A binder for this site has to cover exposed hydrophobic side chains while accommodating the charges and backbone polar groups around them. Burying a greasy surface can pay well, but burying a polar group without giving it a partner is costly. The target is a putative pre-16S rRNA nuclease from Synergistota, and the binder is a helical miniprotein of 74 residues.

Target sequence: MERIVAIDIGSVRVGVAVSDPFGSFAQALTVLSTKNDWIEELKKIMDTYKTSKLLVGLPLRTGGNEGPEAVNIREITETIVAKYPNFEIIFWDERFTTVIAQQYLLEGDVSRKGRKQRVDMVAASLLLQSYLDRGRSE

Starting binder: SRRERKEEVLSFFKSNGELLKIIADDDEVIDLVDSRVEELERLADDDEVSFEDYVKIMRRFQKELIRALFRFLR

Co-folded model of the target and the binder:
């Protein structure tokens, strides 16, 4: 079964998750830095898992509306597709994963960089898991 | 094999579980993750548990862990 790679694009970090070979469970994989050539790093991950399917989280507002950040995510995704036109983009609602990131940032503390990266990784896996579960409930 | 498929998805659950333990940094969440991993290890060897049922149990445990995490993050 073709794997799915999911990204949760933030301003500083990009959380990355990947599905298991059976399409059943999402795993938090890594975090990329937006200060690096992270789109090239993403391509290497896509090649490693031999997939063209890229799930991209959209940060919707309460009520399901797109704000400026969702527009920015769509523009970044256009850049990705321009560089790698074979990627199949799936946009997915990330409202549920945002709660974890917001709560962590409010703590604002402790082992901080490592913990923030782990929260971003988990958020990406929850985003992907919600997509995998949607296909099953239908 | 069925056991091999179960063990592969279990490794995904374990990796996520370790991240949740670090994020929560709480004995109750740590104990919960460890107990659910132990249960899934036993079920991996249980021939009467299908792969489909194993995944359903695993997703139920994931939801449980996330609810426990929310208690600390909210």
């Amino acid at each position: 079964m073709e794997r799915i790679v999911a990204i949760d694009i933030g301003s500083v970090r990009v959380g990355v998750a990947v599905s298991d070979p059976f399409g059943s469970f999402a795993q938090a994989l890594t975090v990329l830095s937006t200060k690096n050539d992270w789109i090239e790093e993403l391509k290497k991950i896509m090649d490693t898992y031999k997939t063209s399917k890229l799930l991209v989280g959209l940060p919707l507002r309460t009520g399901g509306n797109e704000g400026p950040e969702a527009v920015n995510i769509r523009e970044i995704t256009e850049t990705i597709v321009a560089k790698y036109p074979n990627f199949e983009i799936i946009f997915w609602d990330e409202r549920f994963t945002t709660v974890i990131a917001q709560q962590y940032l409010l703590e604002g503390d402790v082992s901080r960089k490592g913990r923030k990266q782990r929260v971003d990784m988990v958020a990406a896996s929850l985003l992907l898991q919600s997509y995998l579960d949607r296909g099953r409930s239908e | 094999s069925r056991r091999e498929r179960k063990e592969e998805v279990l490794s995904f659950f374990k990796s996520n579980g370790e991240l949740l333990k670090i994020i929560a940094d709480d004995d109750e969440v740590i104990d919960l993750v460890d107990s659910r991993v132990e249960e899934l290890e036993r079920l991996a060897d249980d021939d009467e548990v299908s792969f489909e049922d194993y995944v359903k149990i695993m997703r139920r445990f994931q939801k449980e862990l996330i609810r426990a995490l929310f208690r600390f993050l909210r």

Every structure here, and every verdict on whether binding gains, loses or holds steady, comes from computation rather than measurement. Each round makes several substitutions in the baseline, the best binder so far. Substituted residues always belong to the binder, and the partners named for them belong to the target.

## Round 1: positions 12, 22, 55 and 69

The first variant is F12M+I22E+V55I+L69F. In the binder's first helix, F12 lies across target V18, S19, D20, F25 and Q27, and I22 leans on R118. In the third helix, V55 touches S24, while L69 has no lasting partner.

Predicted affinity rises sharply, and all four substitutions enter the baseline. E22 forms a salt bridge with target R118, and binder E8 gains another with target R3. M12 covers most of the same patch, I55 stays on S24, and F69 makes no consistent contact. Charge pairing plausibly helps, though no substitution is tested alone.

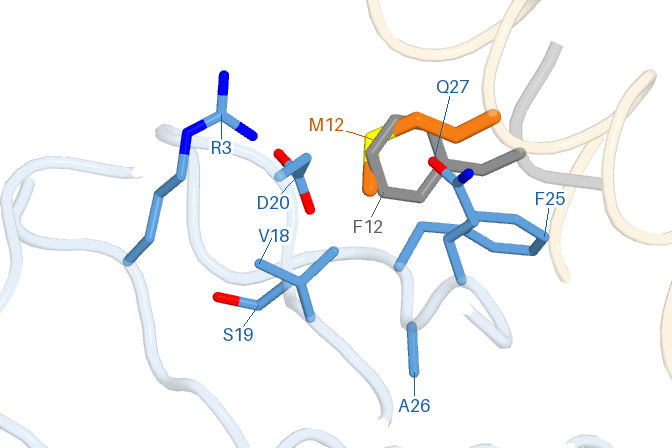
F12M beside target V18, S19, D20, F25 and Q27, with the old side chain in gray, the new one in orange and target residues in blue. The close-ups each come from a single predicted structure, whose polar contacts are dashed; the text counts only contacts that most of the models share.

## Round 2: positions 23 and 73

I23L+L73I exchanges two aliphatic residues for their isomers. I23 touches target R118 and V119 and hydrogen-bonds through its backbone to R115; L73 rests on Y104.

The pair is predicted to weaken binding and is dropped. L23 keeps those interactions and adds contact with R115, I73 also reaches I100, and binder F69 meets target Y104. The contacts do not explain the loss.

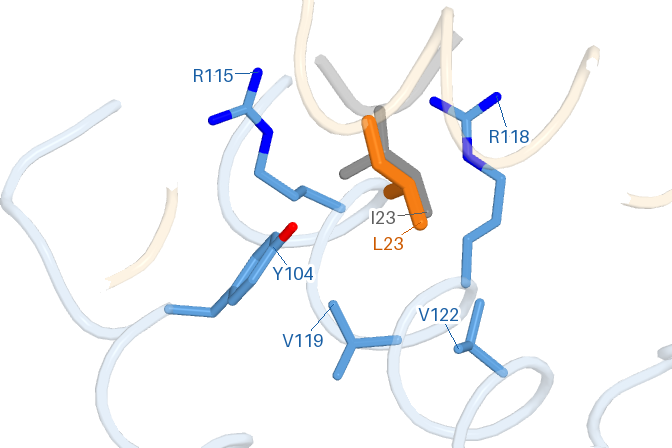
I23L among target R115, R118, V119 and V122.

## Round 3: positions 5, 12, 13 and 23

R5Q+M12A+F13L+I23M runs along the first helix. R5 touches target F22, M12 spans S19, D20, F25 and Q27, F13 meets F25, and I23 sits by R118 and V119.

The calculation strongly disfavors this set. Q5 and L13 keep their partners, but A12 no longer reaches S19 or D20. M23 gains V122 and loses the backbone bond to R115, while binder L19 leaves target V122. Alanine probably leaves its patch underfilled.

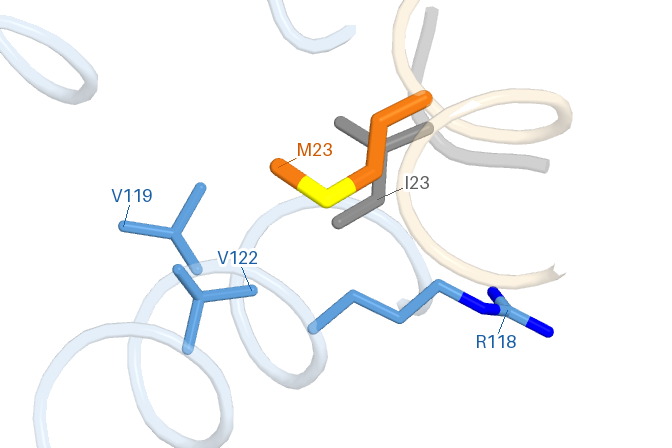
I23M near target R118, V119 and V122.

## Round 4: positions 8, 22, 70 and 73

In E8I+E22K+F70L+L73Y, the glutamates being replaced pair with target R3 and R118. F70 covers I100 and Y104, and L73 also touches Y104.

Predicted affinity falls steeply. Both salt bridges vanish: I8 lies against P21 and F22, and K22 finds no regular partner. L70 only grazes the target, Y73 turns to R115, and binder S15 loses its hydrogen bond to target Q27. Losing charge pairing and aromatic coverage together is a likely cause.

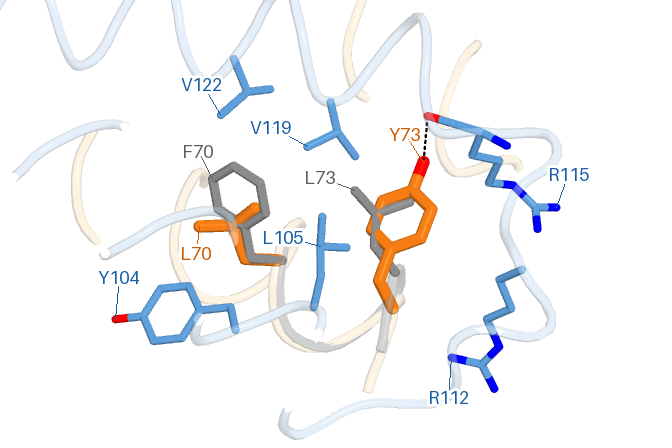
L73Y and F70L near target Y104, R115 and V122, with the old binder superimposed on the new pose.

## Round 5: positions 5 and 59

R5M+R59K replaces two arginines. R5 rests on target F22, while R59 forms a salt bridge with D133 but also presses against the positive R136.

Predicted affinity increases, so both substitutions join the baseline. M5 stays on F22. K59 keeps the salt bridge and now touches S24, hydrogen-bonding to its backbone; it remains near R136 without resting on it. Methionine may suit the aromatic ring better, and lysine may ease the crowding of like charges.

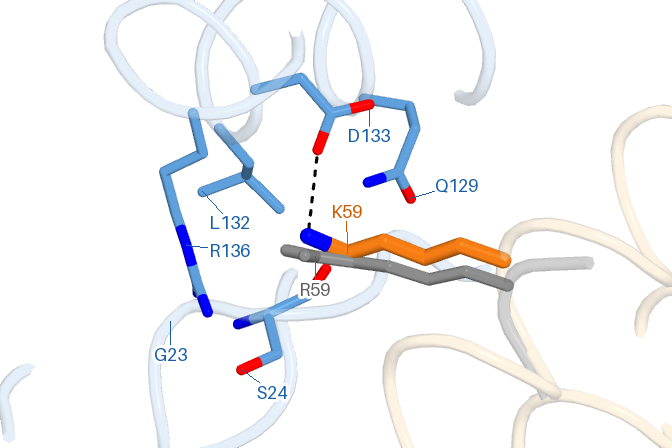
R59K with target S24, D133 and R136.

## Round 6: positions 8, 16, 55 and 66

Next comes E8I+N16W+I55Q+I66L. E8 pairs with target R3, and N16 hydrogen-bonds to the backbone of A26 and A28. I55 touches S24, and I66 touches L126.

This combination is predicted to weaken binding greatly. W16 contacts F25 and bonds to S125, Q55 bonds to S24, and L66 stays on L126. However, the R3 salt bridge and the bonds to A26 and A28 are gone, and the new interactions apparently cannot compensate.

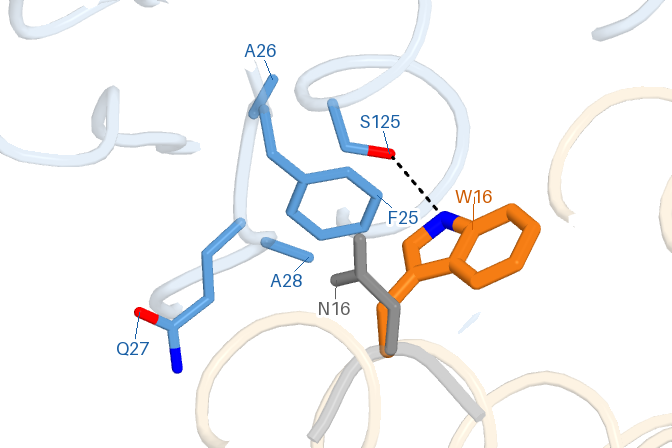
N16W beside target F25, A26, A28 and S125.

## Round 7: positions 12 and 20

M12K+L20V alters the methionine that now spans target V18, S19, D20, F25 and Q27, along with the leucine on V122.

The variant is heavily disfavored, and the calculation cannot place it reliably, so its contacts are unknown. Lysine may bring a charge into a partly buried patch, while the shorter valine may fall short of V122.

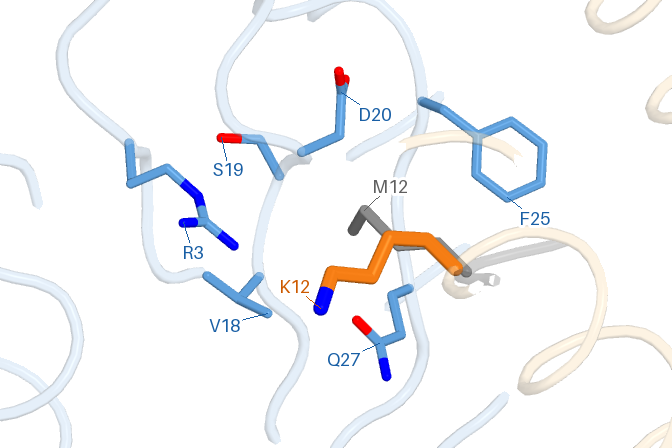
M12K near target V18, S19, D20, F25 and Q27.

## Round 8: positions 58 and 59

M58Y+K59T changes neighbors in the third helix. M58 lies on target F25, and K59 links S24 and D133.

Predicted affinity drops a long way, with no dependable binding arrangement. Threonine cannot form the salt bridge, and tyrosine may crowd F25. Either could be responsible.

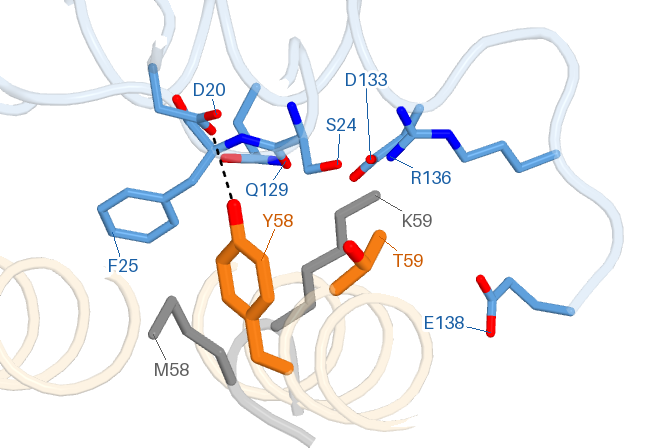
K59T and M58Y near target S24, F25, D133 and R136.

## Round 9: positions 13, 16, 70 and 73

F13M+N16H+F70H+L73V touches both interface helices. F13 meets target F25, N16 bonds to the A26 and A28 backbone, F70 contacts I100, and L73 contacts Y104.

Binding is predicted to be much weaker, and the pose is uncertain. Histidine can donate and accept hydrogen bonds, but its ring may not reproduce asparagine's geometry. The other substitutions trim hydrophobic bulk.

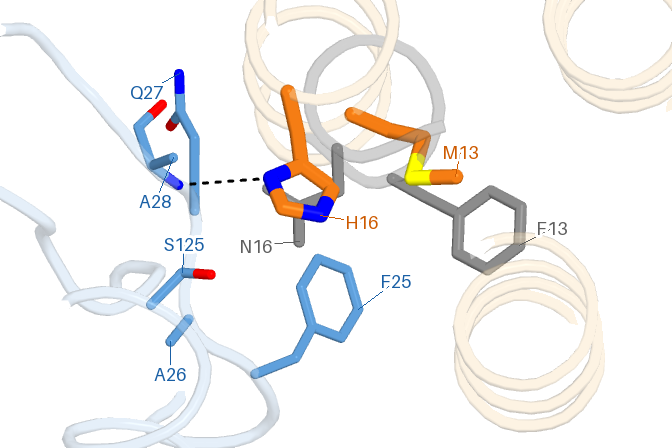
N16H and F13M beside target F25, A26, Q27 and A28.

## Round 10: positions 12, 16, 22 and 58

In M12N+N16S+E22M+M58I, both outgoing methionines touch target F25. N16 holds the nearby backbone, and E22 only brushes R118 in this baseline's model.

The calculation disfavors the set by a wide margin and settles on no trustworthy complex. Shorter polar side chains at 12 and 16 could leave the patch uncovered and the backbone out of reach.

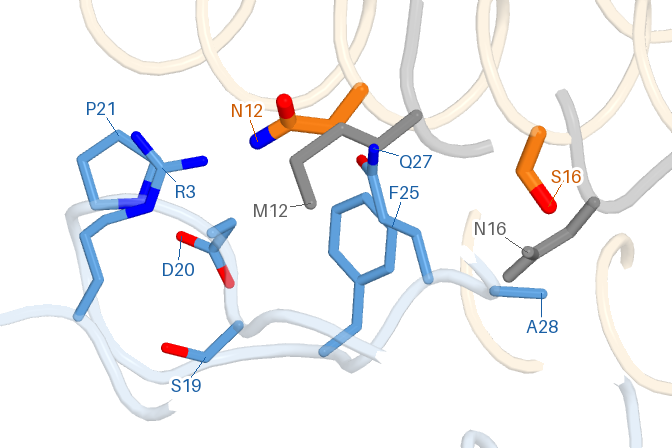
M12N and N16S near target S19, D20, F25, Q27 and A28.

## Round 11: positions 8, 15, 16 and 51

E8D+S15Y+N16E+F51M replaces the partners of target R3 (E8), Q27 (S15), the A26 and A28 backbone (N16) and F22 (F51).

Predicted affinity decreases markedly, and the binder's placement is unresolved. Glutamate lacks asparagine's side-chain hydrogen-bond donor, so it probably suits backbone carbonyls poorly. Tyrosine also demands far more room than serine.

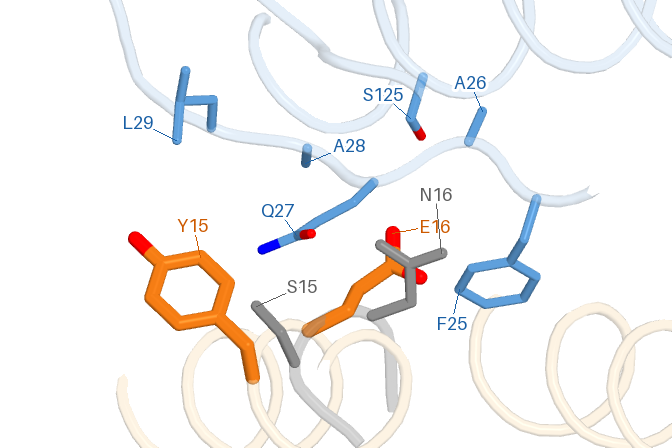
N16E and S15Y beside target A26, Q27 and A28.

## Round 12: positions 13, 15, 59 and 69

F13W+S15K+K59R+F69I includes a return to arginine at 59. F13 touches target F25, S15 bonds to Q27, K59 engages S24 and D133, and F69 has no stable partner.

A large fall in affinity is predicted. R59 keeps D133 but gives up S24 and presses on R136 again. K15 touches Q27 without the hydrogen bond, and I69 reaches Y104. W13 stays on target F25 while binder M58 loses it, suggesting that the larger ring disturbs the fit.

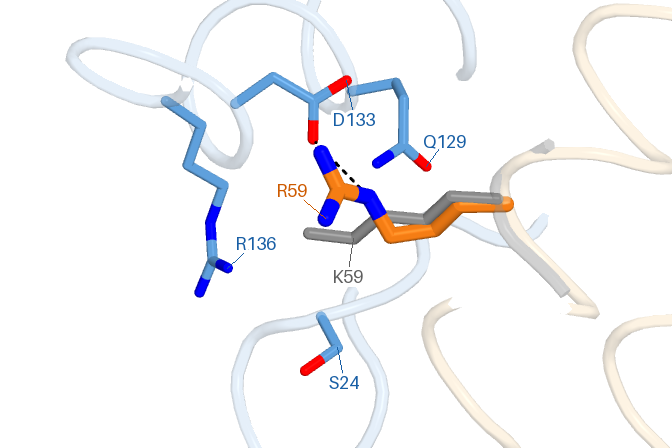
K59R with target S24, D133 and R136.

## Round 13: positions 16 and 23

N16S+I23Y shrinks the residue bonded to the backbone of target A26 and A28, and enlarges the one against R118 and V119.

The pair is strongly disfavored, and the binder shifts on the target. S16 scarcely reaches Q27 and A28. Y23 contacts Q117, R118 and M121, with a backbone bond to R118, while binder L19 loses target R118 and V122. A lost anchor and an oversized ring could each promote the shift.

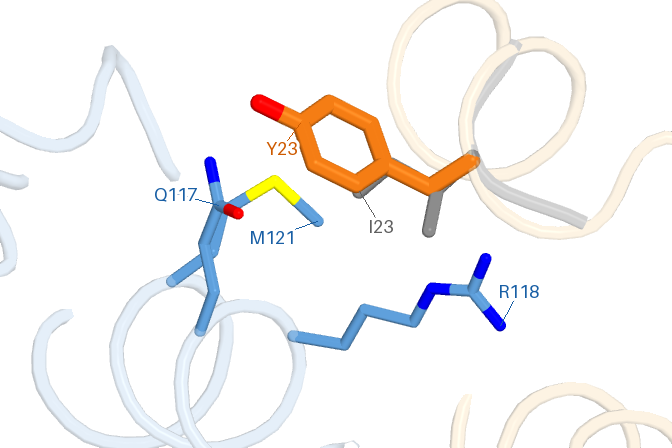
I23Y near target Q117, R118 and M121, with the old binder superimposed on the new pose.

## Round 14: positions 9, 23, 59 and 70

With V9I+I23F+K59A+F70G, two side chains grow and two shrink. V9 touches target D20 and F22, I23 touches R118 and V119, K59 links S24 and D133, and F70 meets I100.

Predicted affinity falls far below the baseline's, and no credible pose emerges. Alanine cannot pair with D133, and glycine both removes a hydrophobic surface and tends to destabilize helices. These costs obscure any effect of the larger residues.

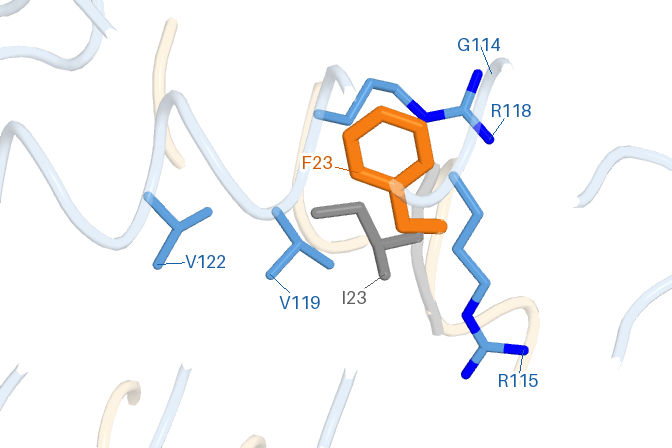
I23F near target R115, R118, V119 and V122, with the variant superimposed on the earlier design's pose.

## Round 15: positions 13, 23, 52 and 70

In F13L+I23T+E52K+F70Y, the outgoing F13, I23 and F70 contact target F25, the R118 and V119 pair, and I100, respectively. E52 has no persistent partner.

The set is predicted to weaken binding substantially, leaving the pose in doubt. Threonine and tyrosine each bring a hydroxyl to a largely nonpolar contact, which may be costly without a hydrogen-bond partner.

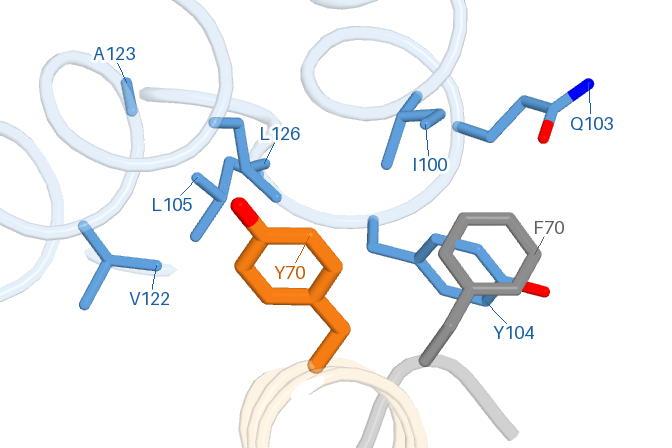
F70Y near target I100, Y104, V122 and L126.

## Round 16: positions 5, 12, 16 and 70

M5V+M12Q+N16Q+F70S alters M5 on target F22, M12 on the patch around F25, N16 at the A26 and A28 backbone, and F70 on I100.

Predicted affinity is far lower, with no reliable structure to inspect. Glutamine keeps asparagine's amide, but its extra carbon may misplace it. The changes at 12 and 70 also exchange hydrophobic side chains for polar ones.

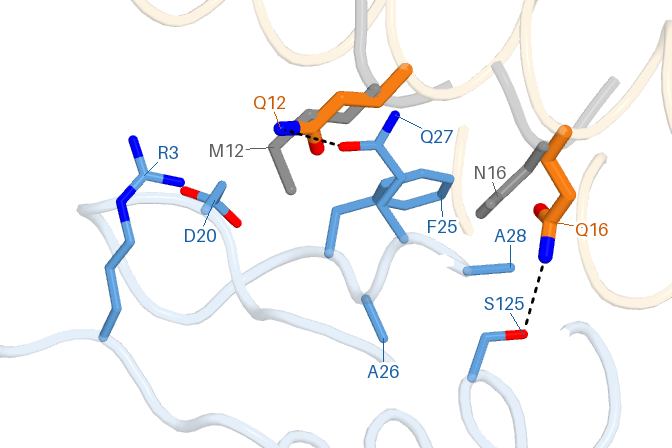
M12Q and N16Q near target D20, F25, A26, Q27 and A28.

## Round 17: positions 20, 23, 62 and 72

The substitutions are L20Y+I23L+Q62H+F72H. L20 touches target V122, I23 touches R118 and V119, Q62 lies on F25, and F72 only skims R115.

This set is predicted to strengthen binding and becomes the baseline. Y20 and H62 keep their partners, and H72 has no consistent contact. L23 adds contact with K116 and a backbone hydrogen bond to it. Binder F69 reaches target V122, and binder L73 moves from target Y104 to V119.

A closer fit around V119 and V122 may explain the gain. I23L also appeared in the disfavored pair of round 2, so its value cannot be separated from its companions.

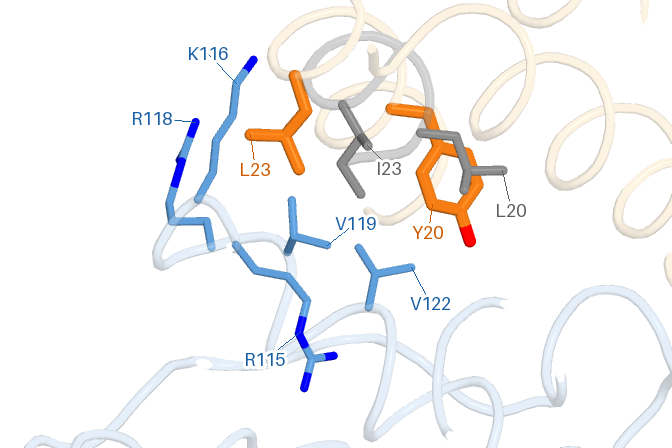
I23L and L20Y beside target K116, R118, V119 and V122.

## Round 18: positions 13, 23, 63 and 69

F13E+L23E+K63H+F69Y makes three hydrophobic positions more polar. F13 touches target F25, L23 engages K116, R118 and V119, and F69 meets V122. K63 just grazes E138.

The calculation strongly disfavors the variant. E13 hardly touches F25, and E23 finds no lasting partner despite the positive residues nearby. Y69 moves to R118, and H63 only brushes Y104. Binder S15 and N16 lose their bonds to target Q27 and A26. Positions 13 and 23 appear to need nonpolar bulk.

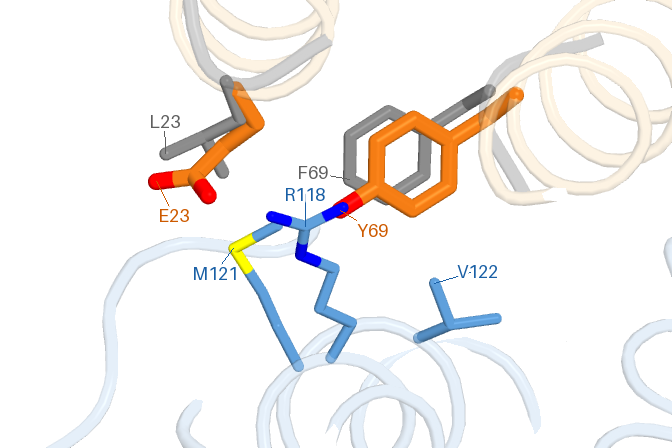
L23E and F69Y near target R118, M121 and V122, with the old binder superimposed on the new pose.

## Round 19: positions 12, 48, 70 and 74

M12F+E48D+F70I+R74Q restores the starting residue at 12. M12 spans the target patch from V18 to Q27, and F70 now rests on Y104 and L126. The loop residues E48 and R74 have no regular partners.

Predicted affinity decreases sharply, and the complex cannot be modelled with confidence. Phenylalanine did occupy position 12 in the starting interface, so it cannot simply be blamed; losing the ring at 70 is another candidate.

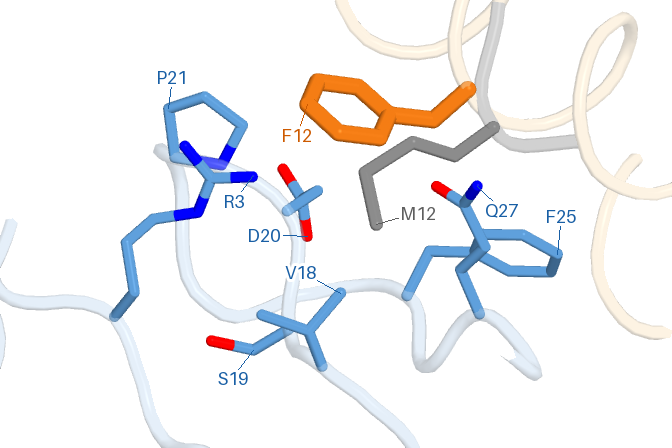
M12F among target V18, S19, D20, F25 and Q27.

## What the target asks of a binder

The best design is the baseline from round 17, which combines the substitutions of rounds 1, 5 and 17. Its interface is modelled confidently, and its predicted affinity is far above that of the starting binder.

Final binder: SRREMKEEVLSMFKSNGELYKELADDDEVIDLVDSRVEELERLADDDEVSFEDYIKIMKRFHKELIRAFFRHLR

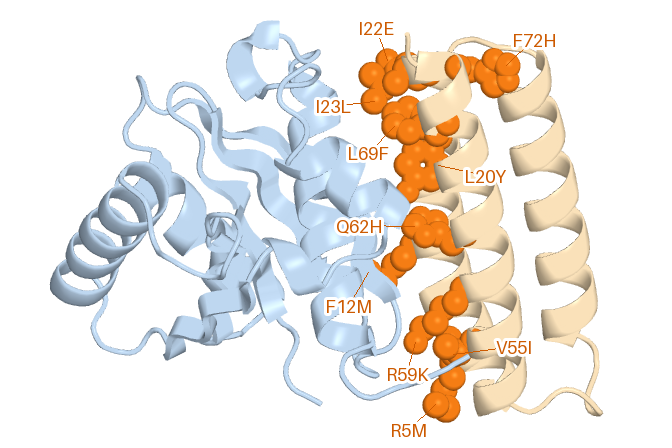
The final complex, with the target in pale blue, the binder in pale orange and side chains that differ from the start as orange spheres.

The predictions favor largely hydrophobic cover for two regions. Binder M5, V9 and F51 surround target F22, while M12, F13, M58 and H62 gather around target F25. On the target's helices, V119, V122, L126 and Y104 are covered by binder L19, Y20, L23, I66, F69, F70 and L73. The favored designs have flexible methionine at 12, a medium aliphatic residue at 23, and phenylalanine at 13 and 70.

They also favor precisely placed polar groups. Binder N16 bonds to the backbone of target A26 and A28, and binder S15 bonds to target Q27. Glutamates at 8 and 22 pair with target R3 and R118, and lysine at 59 reaches target D133.

The calculations argue against replacing N16 or F70, putting small or polar residues at 12, placing charges at 13 or 23, crowding 23 with an aromatic ring, or discarding the salt bridges. Because substitutions always came in groups, these preferences are inferences from recurring patterns, and the share of any one residue remains uncertain.